Side-chain swaps in a minibinder directed at human Enkurin

A tyrosine in the short strand at the end of the human Enkurin domain offered its backbone for pairing with a binder strand. Beside it, the target's helices presented a nonpolar surface bordered by charged residues.

Target sequence: KRNEEIKKAQEDYDRYIQENLKKAAMKRLSDEEREAVLQGLKKNWEEVHKEFQSLSVFIDSIPKKIRKQRLEEEMKQLEHDIGIIEKHKIIYI

Starting sequence of the 86-residue minibinder: PSAASELLRILARVLRDEIRAGVPPSAMRSIPGIAARGIERADDDDDDDDDDDDVLIVRAPRRAVLSVFESDPDVLRVLEEYLASQ

Backbone model:
Amino acid sequence: KRNEEIKKAQEDYDRYIQENLKKAAMKRLSDEEREAVLQGLKKNWEEVHKEFQSLSVFIDSIPKKIRKQRLEEEMKQLEHDIGIIEKHKIIYI
Amino acid sequence: PSAASELLRILARVLRDEIRAGVPPSAMRSIPGIAARGIERADDDDDDDDDDDDVLIVRAPRRAVLSVFESDPDVLRVLEEYLASQ
């Protein structure tokens, strides 16, 4: 029993060391790097939003309806992506 | 999809949009480096590390990394040029 407890503790320690070596190879995203990603996403969102607003007030064709729906979907995807960055204050990559 | 793989997709999207907008590579300074680090970290482990509310660890399987970047030759070219310059 005592020998099995020692062996288990050694295995747990080895696993812990291996996991820390993997994390130590990763680098925390700096505030500037994180902001650059976020600004790229927000700029793209603004460009899509401008195109969405430039559509005719009168949606009078199936191609225009499809394009409007596609732009809405793209904005939703970008909002999701922005949320991922804003949710995670610390990012290792 | 894991948050790690979504971050890699986000990086590819930002790069693609900057390329389309005519942004010169010097103005892209941090984004290609961040993406290159994500690619370098890729491995065969499909294990998603624990995400808590505040911390994201970006380590994605090699298959997911390849699928994000293989379909965009312009993004790949920028990344290859970045890596060659290191």

Binding was never measured, and all structures and outcomes here are computed predictions. In the starting model, binder L56 and V58 formed backbone hydrogen bonds with that tyrosine, target Y92. The binder's first helix placed I10 and V14 against target L41, while its R9 and R13 formed salt bridges with target D81. Its second helix lay along target L29, E33, A36 and V37. Each step applied swaps to the best binder so far, called the parent sequence.

The binder bearing A3R/G38L was predicted to engage the target less tightly than the parent sequence, and was set aside. Position 3, in the first helix, only grazed target H88 as either residue. In the second helix, L38 rested against target I93, which glycine had scarcely reached, but binder I34 lost I93 and binder I10 lost target I84. The added bulk may have displaced existing packing, although neither swap was tested alone.

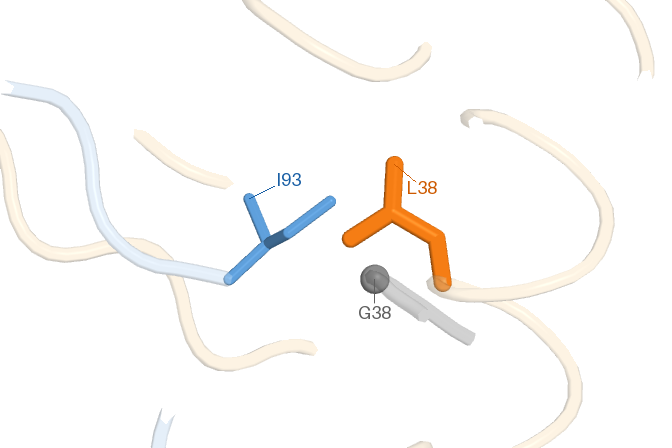
G38L beside target I93, with the old side chain in gray, the new one in orange and the target in blue. The close-ups each come from a single predicted structure, whose polar contacts are dashed; the text follows the consensus of the predictions, so the two can differ.

The A21R/D53G variant was set against the parent sequence, and its predicted binding was slightly superior, so both swaps were carried forward. In the first helix, A21 had made no stable contact, whereas the longer arginine lay against target K43 and formed a salt bridge with target E47. Loop position 53 remained at the fringe of target K87 and H88. The new charge pair was a plausible source of the gain, but could not be separated from the loop swap.

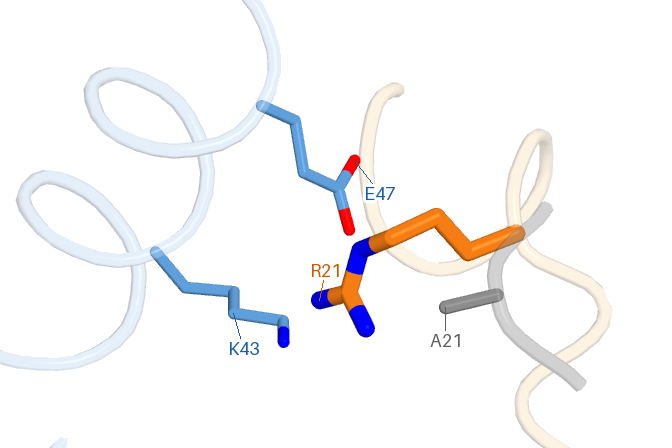
A21R with target K43 and E47.

With V55S/L56Y, computed affinity was greatly diminished versus the parent sequence, which stayed in place. Both swaps fell in the binder's pairing strand. V55 had touched target I90 and Y92, and serine kept only Y92. Y56 preserved leucine's contacts and also reached target I84, but binder D54 lost its backbone bond to target K89. Reduced nonpolar cover at 55, crowding by the ring at 56, or both may have unsettled the strand.

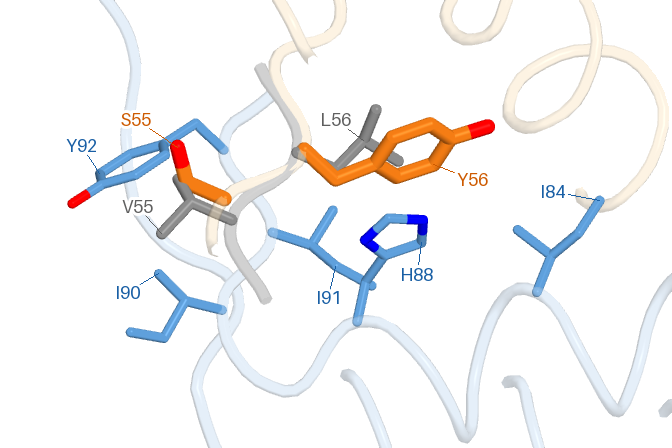
V55S/L56Y with target I84, H88, I90, I91 and Y92.

The predicted outcome of R41F/R59G was a loss of binding, and the pair was dropped. In the second helix, R41 had leaned on target M26 and hydrogen-bonded to the backbone of target A25. Phenylalanine, whose ring cannot donate such a bond, met target I93 instead. Loop position 59 traded a marginal contact with target K23 for one with Y16. Binder R9 also lost its salt bridge to target D81, suggesting that the disturbance spread to the first helix.

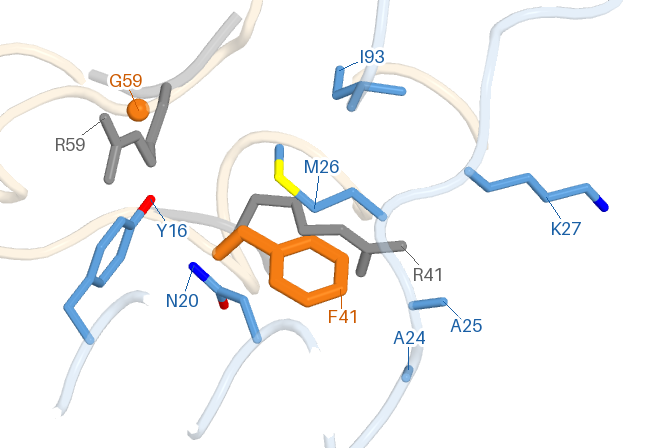
R41F/R59G with target residues including Y16, A25, M26 and I93.

Carrying A3R/L7I, the modelled complex appeared more stable than that of the parent sequence, and both swaps were kept. Where alanine had only brushed target H88, R3 lay against target I84 and H88, despite the nearby positive charge of K87. Binder position 7, a helical turn away, stayed in light contact with target I85 and I91 while exchanging I93 for I84. Since A3R had also been part of a losing pair, its value may have depended on its partner, or L7I may have supplied the gain.

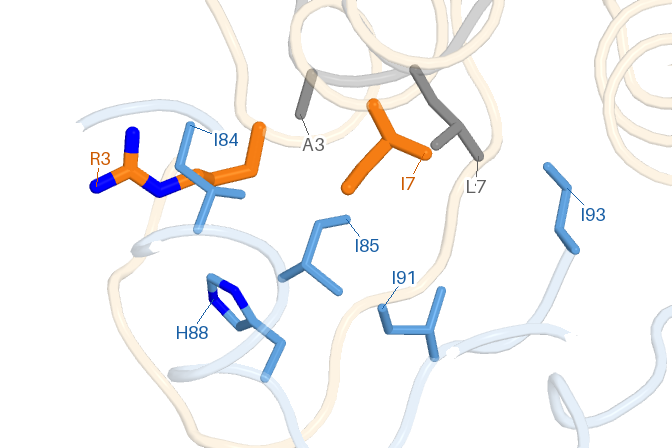
A3R/L7I with target I84, I85, H88, I91 and I93.

The binder bearing I31V/E40R was predicted to engage the target far less tightly than the parent sequence, and was discarded. In the second helix, I31 had covered target A36 and V37, while E40 had no lasting partner. The variant could not be placed reliably on the target, so no new contacts were available to explain the loss or to apportion it between the shorter side chain and the reversed charge.

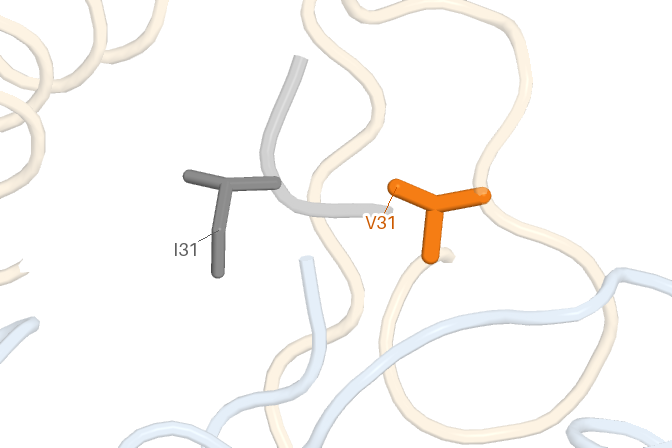
I31V, with the old binder laid onto the new pose and no target residue near enough to draw.

Set against the parent sequence, D17A/G38L was probably inferior in predicted binding and was not adopted. D17, in the first helix, had hydrogen-bonded to target N44, which alanine could only graze. L38 again reached target I93 as binder I34 lost it, and the first helix gave up the contacts of R9 with target D81 and I10 with target I84. New salt bridges from binder D43 and D45 to target K22 apparently did not compensate.

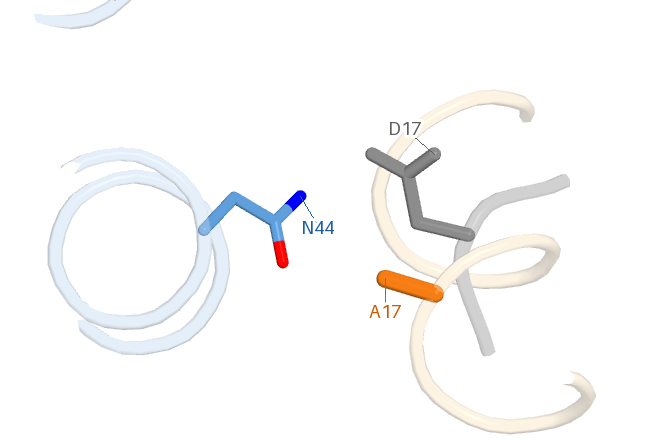
D17A with target N44.

With G38L/I57V, computed affinity was probably diminished, and the parent sequence stood. L38 once more settled on target I93. In the strand, V57 kept isoleucine's contact with target M26 and added Y92. Binder R9, however, lost its salt bridge to target D81, and the hydrogen bond from binder R41 moved from the backbone of target A24 to that of K22. These shifts may have outweighed the extra nonpolar contact.

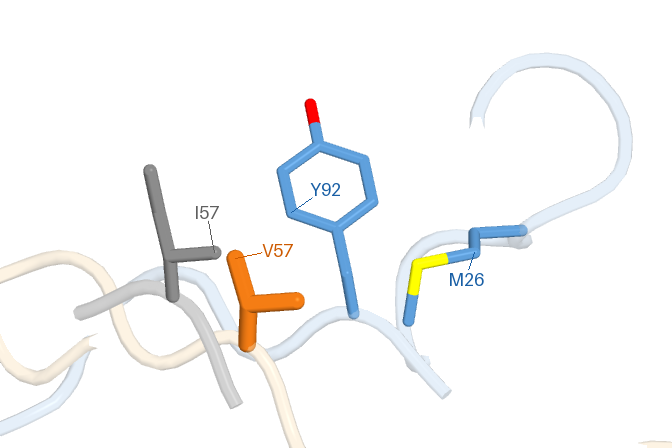
I57V with target M26 and Y92.

The predicted outcome of R41F/R62N was a large loss of binding, and neither swap was kept. Binder R41 had hydrogen-bonded to the backbone of target A24 and A25 and touched M26, whereas phenylalanine merely rested on A25. Position 62, in the third helix, had no stable contact before or after. Binder R9 and R13 both lost their salt bridges to target D81. This second loss involving R41F suggested that the exposed target backbone suited a hydrogen-bond donor.

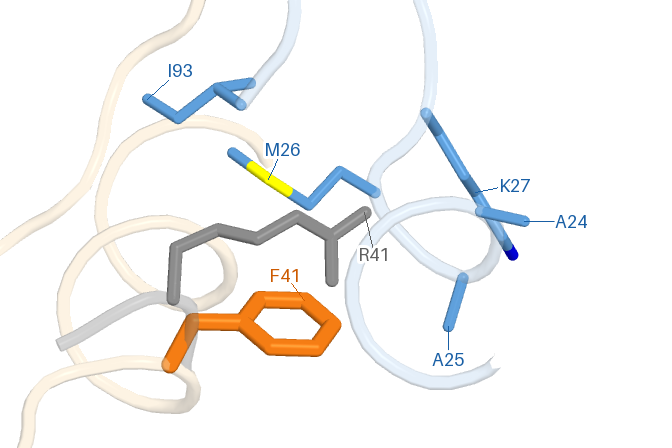
R41F with target A24, A25, M26, K27 and I93.

Carrying I10M/L56E, the modelled complex appeared far less stable than that of the parent sequence, and the pair was rejected. Binder I10 had nestled among target L41, D81, I84 and I85, while L56 lay against target H88 within the paired strand. No dependable binding geometry emerged for the variant. Flexible methionine may have fitted the pocket poorly, and glutamate would have brought a charge to a largely nonpolar patch.

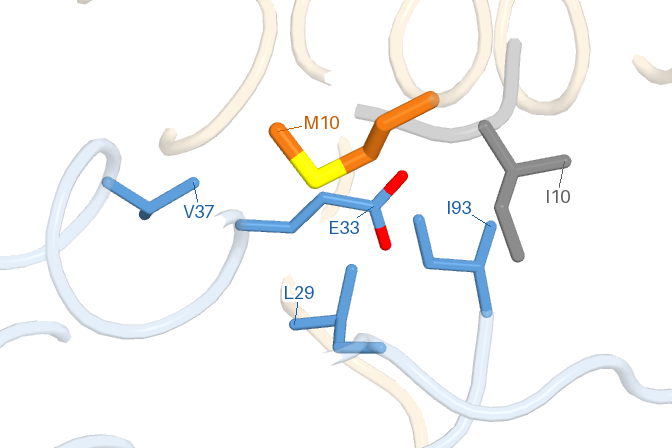
I10M, with the old binder laid onto the new pose, near target L29, E33, V37 and I93.

The binder bearing P25L/I31V/G38L/L76M was predicted to engage the target slightly more tightly, and became the parent sequence. Loop position 25 and fourth-helix position 76 had no steady partner on the target in either form. V31 retained the contacts with target A36 and V37, L38 met target I93, and binder S30 gained a hydrogen bond to target E32. The tolerance of valine here pointed toward E40R in the earlier loss. G38L had previously appeared only in losses or probable losses, so its effect may have depended on the accompanying swaps.

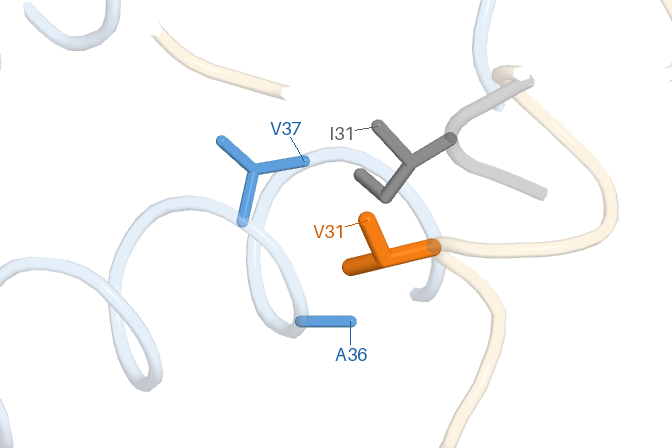
I31V with target A36 and V37.

The D50E/I57V variant was compared with the parent sequence, and its predicted binding was indistinguishable, so it was not taken up. In the first strand, E50 formed a salt bridge with target K23 that the shorter aspartate had not made. V57 again added target Y92 to M26, while binder L56 lost target I91. Gains and losses may have cancelled, and exposed salt bridges often contribute little.

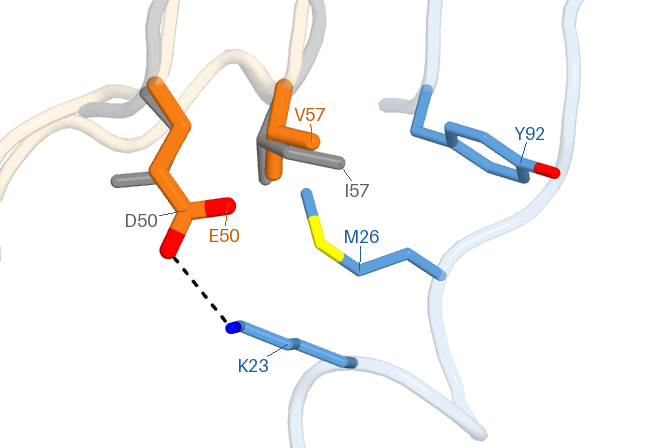
D50E/I57V with target K23, M26 and Y92.

With R3E/S5E/G53D/E80K, computed affinity was retained at about the same level, and the parent sequence was unchanged. E3 replaced arginine's like-charge approach to target K87 with a salt bridge and hydrogen-bonded to target H88. D53 lost glycine's backbone bond to that histidine, and binder helix positions 5 and 80 remained without stable contacts. The better charge match may have been offset as binder E6 and R9 lost their bonds to target H80 and D81.

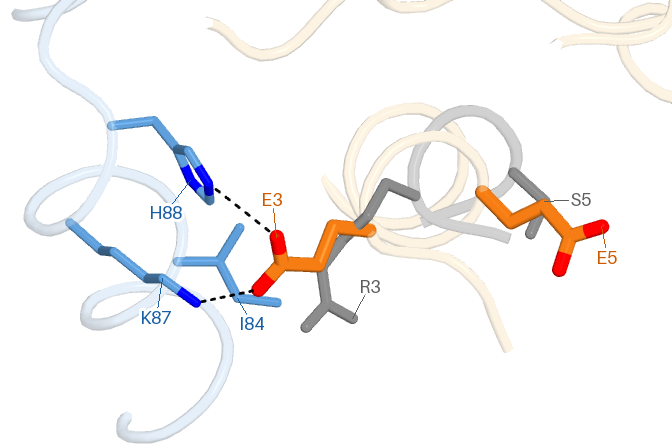
R3E/S5E with target I84, K87 and H88.

The predicted outcome of S5L/G53D was no real change in binding, and the parent sequence was kept. Leucine at position 5 of the first helix found no target partner, just as serine had not. D53 only skimmed target H88, without glycine's backbone bond, and binder E6 lost its hydrogen bond to target H80. Glycine at 53 thus seemed dispensable, which favored A21R as the explanation for their earlier joint gain.

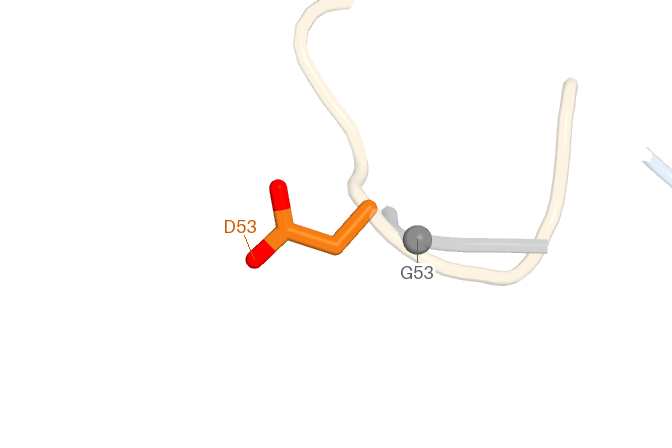
G53D, with no target residue near enough to draw.

Carrying I10N/D54F/L56Y/R59Q, the modelled complex appeared far less stable than that of the parent sequence, and the swaps were discarded. Binder I10 had filled the pocket by target L41, I84 and I85, and L56 had rested on target H88 and I91. In the binder's loops, D54 had grazed target H88 through I90, and R59 had sat near the like charge of target K23. The variant's placement was too uncertain to interpret. Polar asparagine in a nonpolar pocket was a likely liability, though L56Y had also figured in an earlier large loss.

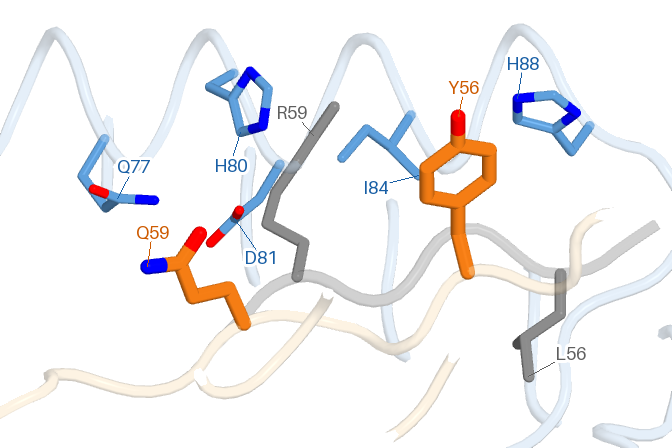
L56Y/R59Q, with the old binder laid onto the new pose, near target Q77, H80, D81, I84 and H88.

The best design overall carried A3R/L7I/A21R/P25L/I31V/G38L/D53G/L76M. It was predicted to bind far better than the starting design, and its interface was modelled with confidence.

Final sequence: PSRASEILRILARVLRDEIRRGVPLSAMRSVPGIAARLIERADDDDDDDDDDGDVLIVRAPRRAVLSVFESDPDVMRVLEEYLASQ

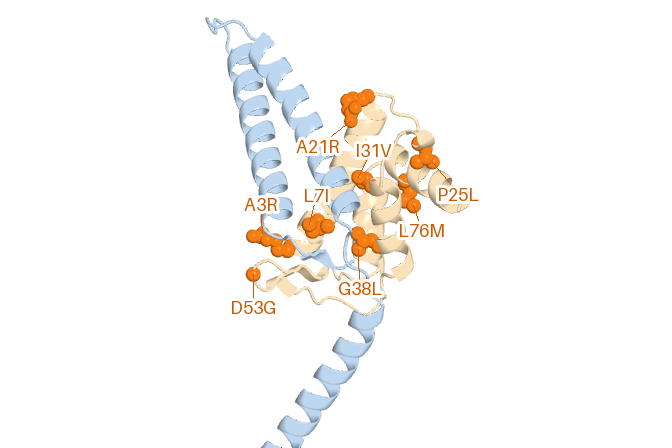
The final complex, with the target in pale blue, the binder in pale orange and side chains that differ from the start as orange spheres.

The predictions favored a binder with two nonpolar anchors. One was a helix with aliphatic side chains at 10 and 14, together covering target L41, I84 and I85. The other was a hydrophobic strand at 55 to 58, with leucine at 56, paired to the backbone of target I90 and Y92. Binder positions 31 and 34 extended this cover over target V37 and L29, whereas leucine at 38 was favored in only one combination.

Around the anchors, the favored models placed binder arginines at 9 and 13 against target D81, at 21 against target E47 and at 37 against target E33. They also kept binder D17 bonded to target N44, and arginine at 41 within hydrogen-bonding reach of the target backbone. Binder positions 3, 5, 50 and 53 tolerated change, and extra salt bridges at the rim did not assure a gain. Although every swap was tested alongside others, the predictions argued against replacing isoleucine at 10, and against serine at 55, a charged or aromatic residue at 56, phenylalanine at 41 and probably arginine at 40.